A methionine sits on a helix in the middle of this site, offering a flexible, nonpolar side chain, with a leucine and an alanine nearby and charged residues around them. It belongs to the target, an ADF-H domain-containing protein, and the binder is a helical minibinder of 67 residues.

Target sequence: MARAARKCPSPIKRKRAAGWFGAGQYLVSTPTDREAAAERTPRSPDRDPLARSIMASGVAVSDGVIKVFNDMKVRKASTPEEVKKRKKAVLFCLSEDKRNIILEEGKEILVGDVGETVDDPYLHFVKMLPESDCRYALYDATYETKESKKEDLVFVFWAPDCAPLKSKMIYASSKDAIKKKLTGIKHELQATCYEEVKDRCTLAQKLGGNAVVSLEGKPL

Starting binder sequence: DELERQYQKAWRILMRGLENPKDPEFLEEQIRQLRRMLRRADDEELRMVIRVYIAIAERLLARARSQ

Predicted structure:
Amino acid sequence: MARAARKCPSPIKRKRAAGWFGAGQYLVSTPTDREAAAERTPRSPDRDPLARSIMASGVAVSDGVIKVFNDMKVRKASTPEEVKKRKKAVLFCLSEDKRNIILEEGKEILVGDVGETVDDPYLHFVKMLPESDCRYALYDATYETKESKKEDLVFVFWAPDCAPLKSKMIYASSKDAIKKKLTGIKHELQATCYEEVKDRCTLAQKLGGNAVVSLEGKPL
Amino acid sequence: DELERQYQKAWRILMRGLENPKDPEFLEEQIRQLRRMLRRADDEELRMVIRVYIAIAERLLARARSQ
């Protein structure tokens, strides 16, 4: 499938992150001999302690992520005011030191936002996903079948093609570990471009296939 | 350019594996595709990236076989 209108910067044409890829990112079209040598004879992932740890087990998942997941799973709220503050969507990202998956501050939709500051919560959620980096997310989807209205958490792995190579490696290797911590989650959506994740039918298929007749109050 | 296409191809192969983490036969095929790419790749950094993707996919395969 063709990607969205935006052209992603190539990892080759951008300065690469230092570390296990080598510090000598191509600064111009021709790298220096020292930088080229480092990149051509770099430490293999097997020798880099951080890379070996990531490949073996992924990075750690913060307690804050686990707490938010559990609160969303049980739909923790007992008053109308608490319901409004319940999270509808959240993003998880890498910590600054790249050793933990943490809750991304400022990237959320609250139940109380829907119909107030957020007209279309799924579209808003899609717009929260960064164009050129990976994320995990939780989205509490409201959907209908002919028989009932349902709410279910969806684990989302946003994995765009133009994310930095180190980010791709860390998120890809860590997915299994974070999913194990999200005990009882039933639905997953993995996407590499906005066209894929914007398609409500894609999410509906993950939720209940052809039985789903509406998503977030909009007919399919 | 061709090197960008190789990075993108390797990534998409890995992503397909991650979408099917409980299917050993499918994971084996993705790993074979990545190994073919590794044999053809000349760029040292691309080769390192493909090896990392293979390692991730092999971990998934091992888990799929144990379940």
């Amino acid at each position: 499938m063709a990607r969205a209108a935006r052209k992603c910067p190539s990892p080759i044409k951008r300065k690469r992150a230092a570390g296990w890829f080598g510090a000598g990112q191509y600064l111009v079209s021709t790298p220096t001999d020292r930088e080229a040598a480092a990149e051509r004879t770099p430490r293999s992932p097997d020798r880099d302690p951080l890379a070996r740890s990531i490949m073996a087990s992924g990075v750690a998942v913060s307690d804050g992520v686990i707490k938010v997941f559990n609160d969303m799973k049980v739909r923790k709220a007992s008053t109308p005011e608490e319901v409004k503050k319940r999270k509808k969507a959240v993003l998880f990202c890498l910590s600054e030191d790249k050793r933990n998956i943490i809750l991304e501050e400022g990237k959320e939709i609250l139940v109380g936002d829907v119909g107030e500051t957020v007209d279309d919560p799924y579209l808003h959620f899609v717009k929260m996903l960064p164009e050129s980096d990976c994320r995990y997310a939780l989205y509490d989807a409201t959907y209908e079948t002919k028989e009932s209205k349902k709410e279910d958490l969806v684990f989302v792995f946003w994995a765009p093609d133009c994310a930095p190579l180190k980010s791709k490696m860390i998120y890809a290797s860590s997915k299994d570990a974070i999913k194990k911590k999200l005990t009882g989650i039933k639905h997953e959506l993995q996407a590499t471009c906005y066209e894929e994740v914007k398609d409500r039918c894609t999410l509906a298929q993950k939720l209940g296939g052809n039985a789903v007749v509406s998503l977030e109050g909009k007919p399919l | 350019d061709e090197l960008e296409r190789q990075y993108q191809k390797a990534w998409r192969i890995l992503m397909r594996g991650l979408e099917n983490p409980k299917d050993p036969e499918f994971l084996e095929e993705q790993i074979r595709q990545l190994r073919r790419m590794l044999r053809r790749a000349d760029d040292e950094e691309l080769r390192m990236v493909i090896r990392v993707y293979i390692a991730i996919a092999e971990r998934l395969l091992a888990r799929a076989r144990s379940q």

That methionine is the target's M169. Each variant is compared with the parent sequence, meaning the best design so far. All structures and effects on binding are computed, not measured.

## Variant 1: E44Y

Does the E44Y variant represent an improvement in binding to the target?

Prediction: No, a large regression. Position 44, on binder helix 3, makes no lasting contact with the target as either glutamate or tyrosine. The binder settles differently, but the contacts do not explain the loss.

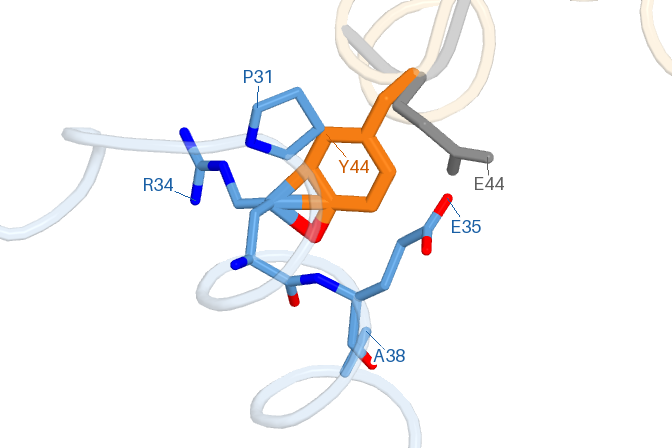
E44Y, with the old binder laid onto the new pose, shows the old side chain in gray, the new one in orange and target residues P31, R34, E35 and A38 in blue. These views use one predicted model apiece and draw its polar contacts as dashes; the text follows the consensus of the predictions, so the two can differ.

## Variant 2: E45D and V52A

Would E45D with V52A make the binder better?

Prediction: Probably not; it looks far worse. On helix 3, the binder's E45 rests against target R16, a contact the shorter aspartate loses as the pose changes. Alanine at 52 still meets target M169, though with less nonpolar surface than valine. Either shortening could contribute.

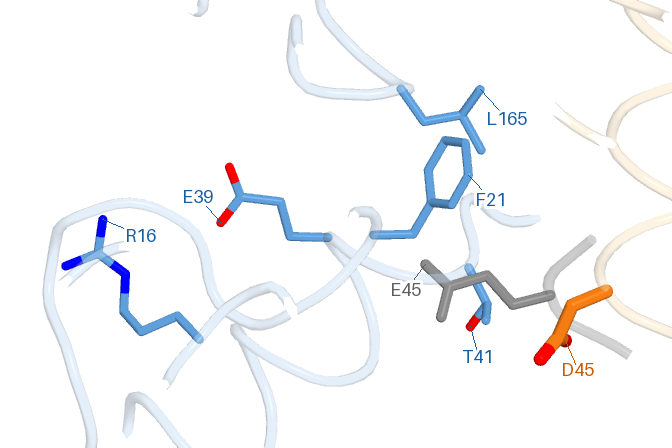
E45D is shown with target R16, F21, E39, T41 and L165.

## Variant 3: E44D

Is E44D favourable or unfavourable for binding?

Prediction: Neither; it looks neutral. Aspartate keeps the negative charge on a shorter side chain. The binder moves, but neither residue holds a contact with the target, so there may be little to lose by trimming it.

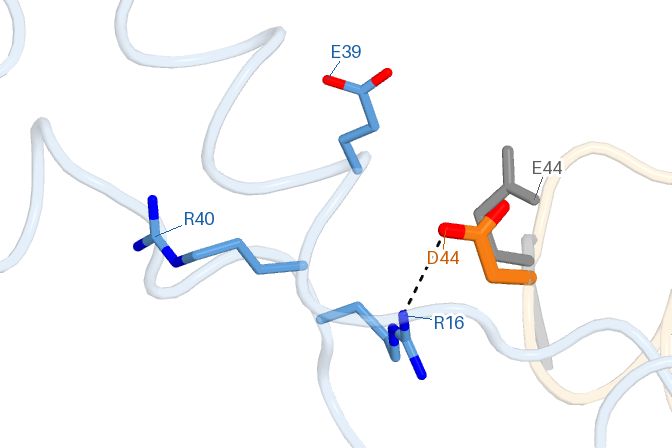
E44D is shown with target R16, E39 and R40.

## Variant 4: Y53D and R63L

Should the combination of Y53D and R63L be avoided?

Prediction: Yes, modelled binding drops sharply. In the parent sequence, Y53 grazes target L165, K168 and M169, while R63 forms a salt bridge with target D176. The variant cannot be placed reliably, so its contacts are unknown. A carboxylate beside leucine and methionine could be costly, but the two replacements are not separated here.

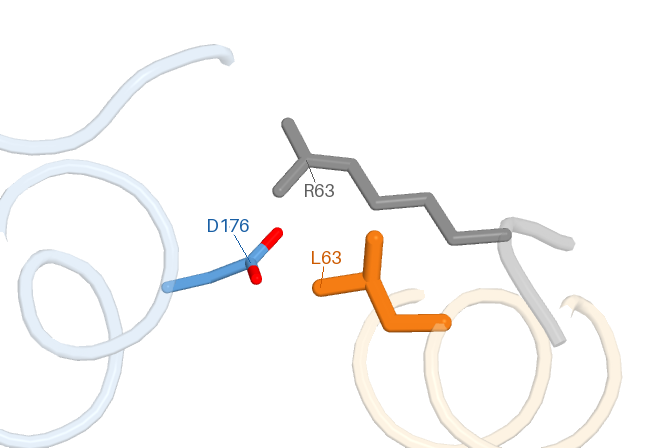
R63L is laid onto the parent's pose beside target D176.

## Variant 5: L3F

Does L3F improve binding to the target?

Prediction: No, a regression. Near the start of binder helix 1, neither leucine nor the larger, aromatic phenylalanine engages the target consistently. The contacts leave this result unexplained.

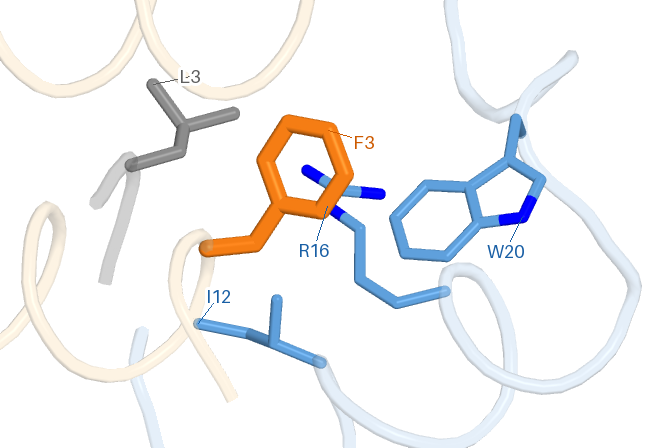
L3F is shown with target I12, R16 and W20.

## Variant 6: R12N and E45V

Would R12N with E45V make a better binder?

Prediction: Probably not; it looks much worse. The parent's R12, on helix 1, pairs with target D161, and its E45 lies against target R16. No dependable pose emerges for the variant. Asparagine lacks the charge for a salt bridge and valine lacks glutamate's reach, so both are plausible causes.

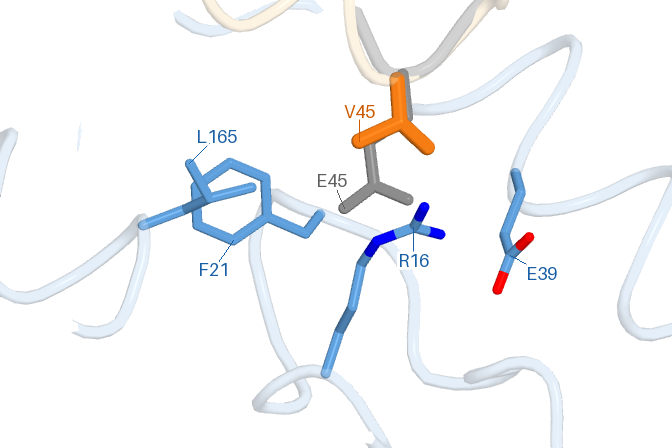
E45V is laid onto the parent's pose near target R16, F21, E39 and L165.

## Variant 7: L3F and E45M

Is L3F together with E45M favourable or unfavourable?

Prediction: Neither; the pair looks neutral. Binder position 3 still has no stable partner, while position 45 trades target R16 for L27 in an altered pose. Since L3F alone fares worse, methionine may compensate, which suggests that a long side chain can serve at 45 without a charge.

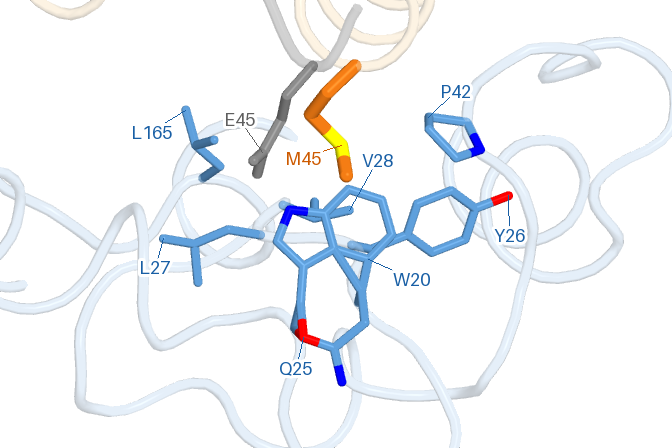
E45M is shown among target W20, Y26, L27, V28 and L165.

## Variant 8: R63S

Should R63S be avoided?

Prediction: No, it boosts computed binding. Near the end of binder helix 3, R63 makes a salt bridge with target D176 but also lies close to the positive K180 of the target. Serine gives up the bridge and only brushes K180 as the binder repositions. Relief of charge repulsion may outweigh the lost pairing. R63S is carried forward into the parent sequence.

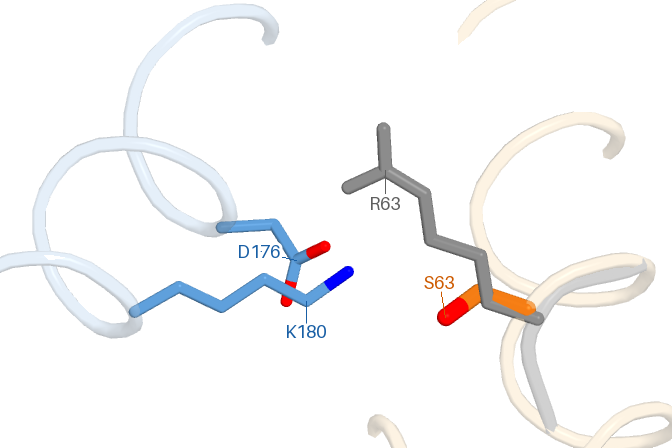
R63S is shown with target D176 and K180, the old binder laid onto the new pose.

## Variant 9: E45D and R59M

Do E45D and R59M together represent an improvement in binding?

Prediction: No, a large regression. The parent's R59, on helix 3, donates hydrogen bonds to the backbone of target M55 and S173. Methionine touches M55, but its side chain cannot make those bonds. Aspartate at 45 exchanges a salt bridge with target R16 for contact with I12.

The binder also shifts: its M15 and Y53 gain contacts, while its Y7 leaves target L165 and its V49 leaves M169. The lost polar interactions may matter, though neither replacement can be singled out.

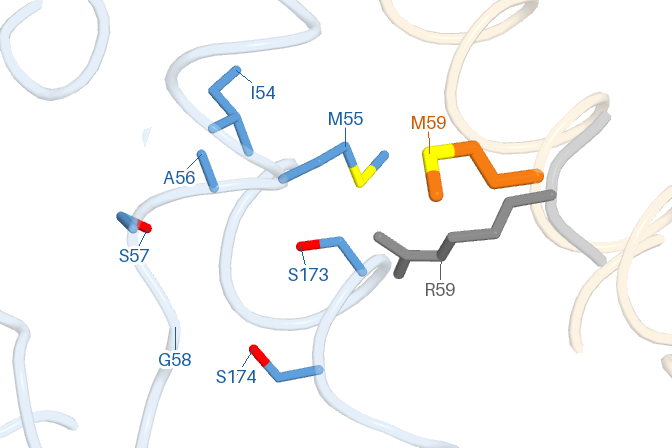
R59M is shown with target M55, A56, S57 and S173.

## Variant 10: E44S

Would E44S make the binder better?

Prediction: Probably not; it looks unchanged. The parent's E44 only skims target L27, and serine has no regular partner. The binder's M48 picks up target P45 without evident benefit. The charge at 44 appears dispensable.

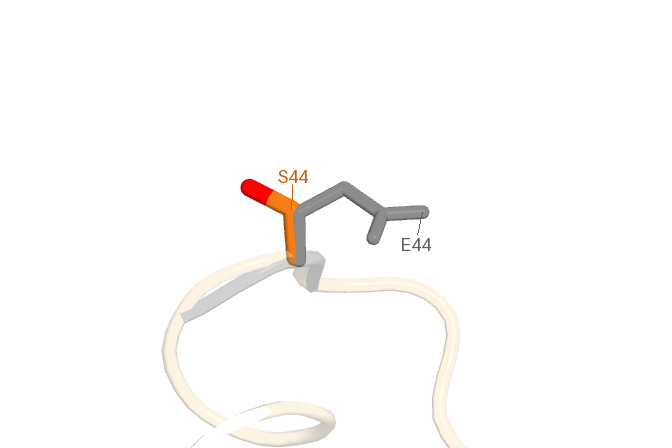
E44S is shown with the old binder laid onto the new pose and no target residue near enough to draw.

## Variant 11: K9R and W11F

Are K9R and W11F together favourable or unfavourable for binding?

Prediction: Favourable. Both lie on binder helix 1, where position 9 stays positive and forms no lasting target contact. W11 lies against target A159, K168 and A172 and hydrogen-bonds to the A159 backbone. Phenylalanine keeps only the packing with A159 and K168.

In the adjusted pose, binder M15 gains contact with target Q190, and binder R59 loses its bond to the S173 backbone. The smaller ring may let the helix seat better, but the gain belongs to the pair. Both replacements join R63S in the parent sequence.

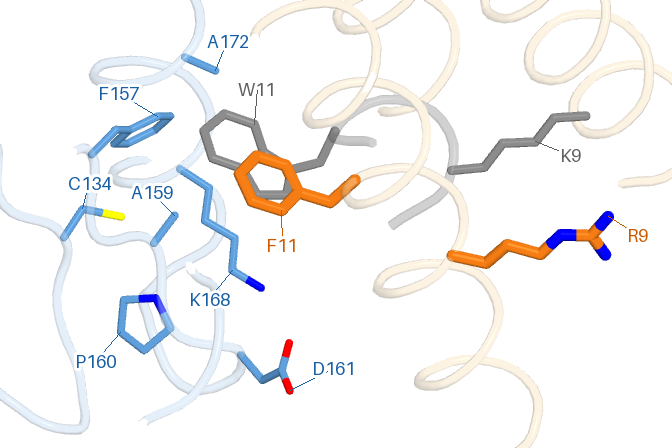
W11F and K9R are shown with target F157, A159, D161, K168 and A172.

## Variant 12: V52W

Should V52W be avoided?

Prediction: Not necessarily; it is neutral. The binder's V52 touches target M169. Tryptophan keeps that contact, reaches target F21, P45, A51, I54 and M55, and hydrogen-bonds to S173 and the M169 backbone. Binder M48 and R59 gain contacts too. The cost of fitting a large ring may offset these additions, and the parent keeps valine.

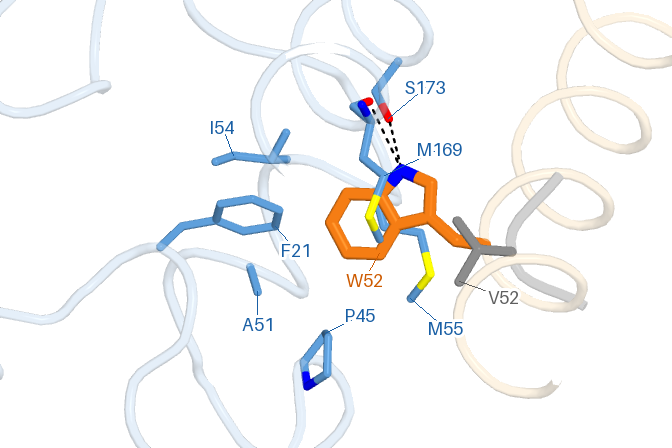
V52W is shown among target F21, P45, A51, I54, M55, M169 and S173.

## Variant 13: E45V

Does E45V alone improve binding to the target?

Prediction: No, a large regression. In the current parent, E45 leans on target K15. Valine finds no consistent partner, and the binder moves. Its short, branched side chain probably cannot span a gap that glutamate or methionine can.

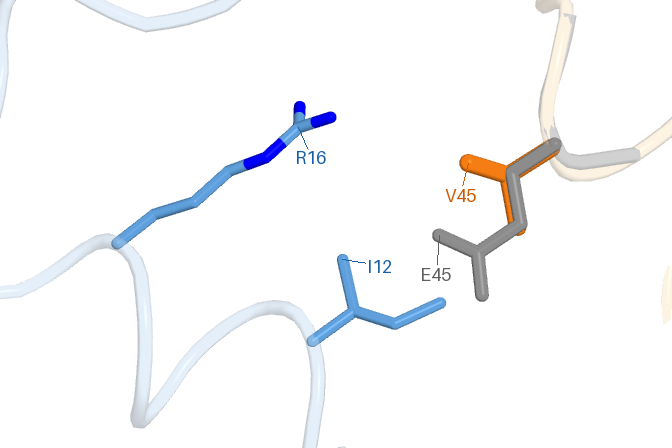
E45V is shown with target I12 and R16, the old binder laid onto the new pose.

## Variant 14: E45D

Would E45D by itself make the binder better?

Prediction: Probably not; it looks worse. Aspartate loses target K15 and scarcely reaches A18. The changed pose gives binder R59 new hydrogen bonds to target S173, apparently too little to compensate. Because the charge is preserved, this result also points to length at position 45.

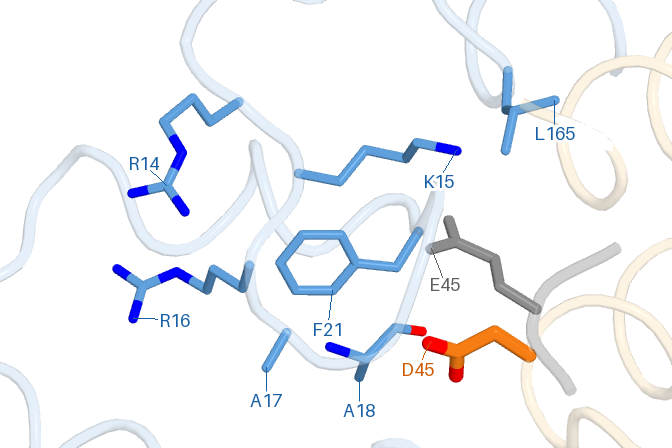
E45D is shown with target K15, R16, A17, A18 and F21.

## Variant 15: E19P

Is E19P favourable or unfavourable for binding?

Prediction: Strongly unfavourable. At the end of binder helix 1, E19 contacts target Q190 and forms a salt bridge with K206. Proline retains the first contact but loses the bridge, and the pose changes, with added contacts for binder L18 and R59. Proline also lacks a backbone amide hydrogen, so distortion of the helix may compound the lost charge.

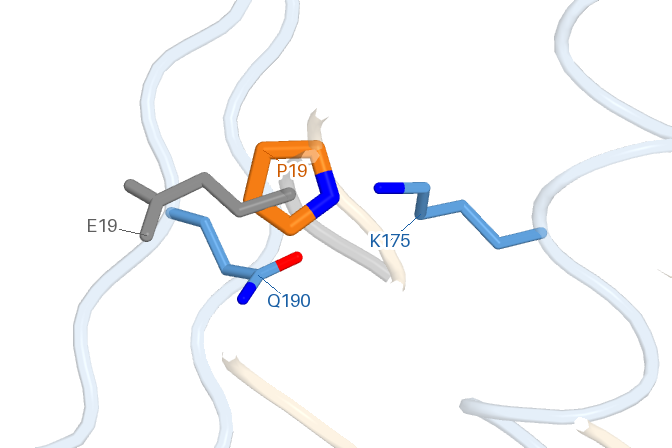
E19P is shown with target K175 and Q190, the old binder laid onto the new pose.

## Variant 16: F11M and M15T

Should F11M with M15T be avoided?

Prediction: Yes, expected binding falls steeply. On helix 1, the parent's F11 covers target A159 and K168, while M15 nestles against F157, A159 and Q190 and makes a backbone hydrogen bond to Q190. The variant has no trustworthy pose. Losing the ring at 11 and putting a short, polar threonine at 15 could each undermine this packing.

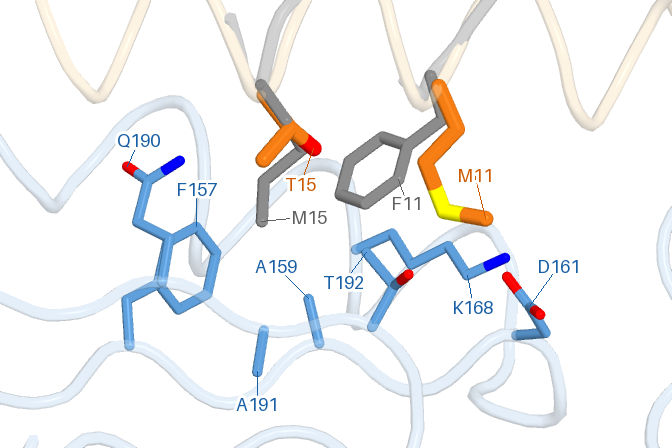
M15T and F11M are laid onto the parent's pose near target F157, A159, K168 and Q190.

## Variant 17: L3M and M15E

Does L3M with M15E represent an improvement in binding?

Prediction: No, a large regression. The variant's position on the target is uncertain, so only the parent's contacts offer a guide. L3 has no regular partner, whereas M15 meets the nonpolar F157 and A159 of the target. Burying a charge there is a plausible penalty, although M15E is not tested alone.

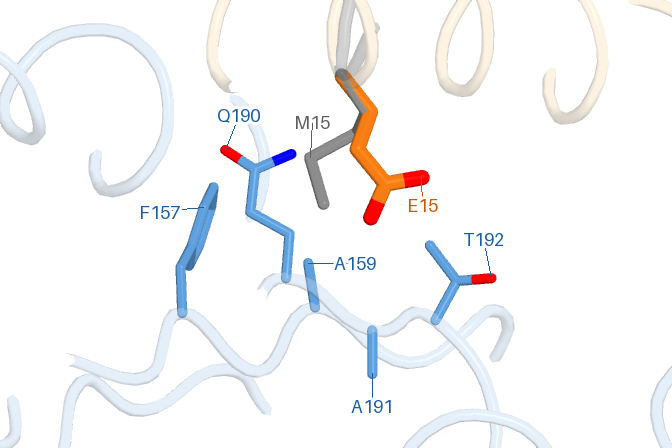
M15E is laid onto the parent's pose near target F157, A159, Q190, A191 and T192.

## Variant 18: V52F

Would V52F make the binder better?

Prediction: Probably not; it looks unchanged. Phenylalanine keeps valine's contact with target M169 and adds W20, M55 and S173. As the binder shifts, its R59 gains a bond to the S173 backbone, but its R12 loses the salt bridge with target D161. These changes may cancel out.

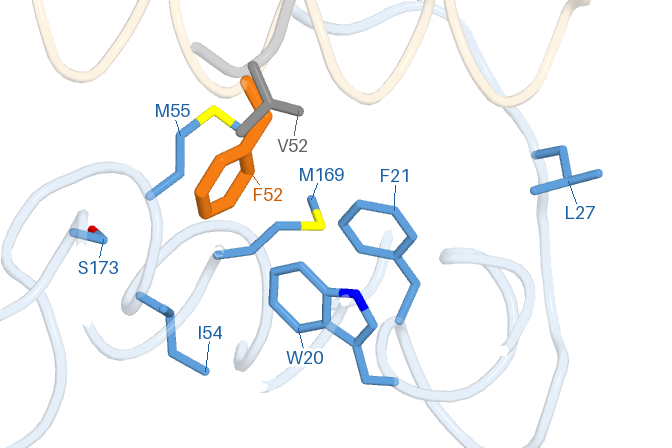
V52F is shown among target W20, F21, M55, M169 and S173.

## The resulting design

The best design overall is variant 11, carrying K9R, W11F and R63S. It is predicted to bind far better than the start, and its interface is modelled with confidence.

Final binder sequence: DELERQYQRAFRILMRGLENPKDPEFLEEQIRQLRRMLRRADDEELRMVIRVYIAIAERLLASARSQ

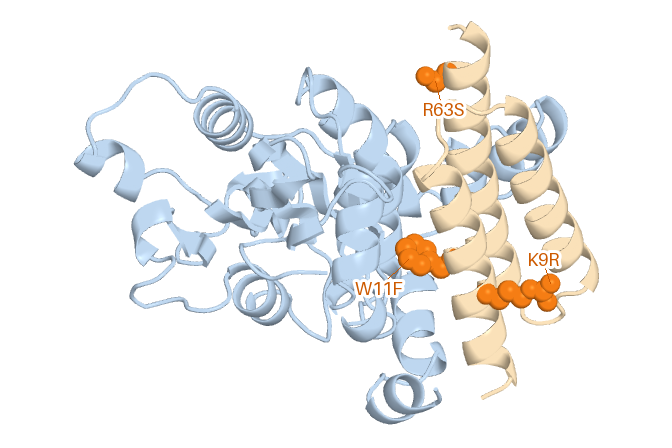
The whole final complex shows the target in pale blue and the binder in pale orange, with the side chains changed by K9R, W11F and R63S as orange spheres.

## What this target wants

On binder helix 1, the predictions favour nonpolar packing flanked by complementary charges. F11 and M15 cover the target patch formed by F157, A159, K168 and Q190, while Y7 meets target L165 and L18 meets A172. Binder R12 and E19 pair with target D161 and K206, respectively. The preference for phenylalanine over tryptophan at 11 is seen only alongside K9R.

On helix 3, binder V49 and V52 hold target M169, M48 meets F21, and I56 lies against A172 and S173. Valine is enough at 52, where aromatic rings add contacts without a predicted gain. The favoured design has a long side chain at 45, arginine at 59 to bond to the target backbone, and a small, uncharged serine at 63, which hydrogen-bonds to target K180 in the final model.

The predictions argue against valine or aspartate at binder position 45, proline at 19 and arginine beside target K180. They also disfavour tyrosine at 44 and L3F on its own, for reasons the contacts do not reveal. Paired replacements give more tentative warnings against polar or charged residues at 15, aspartate at 53, and removing the arginines at 12 and 59.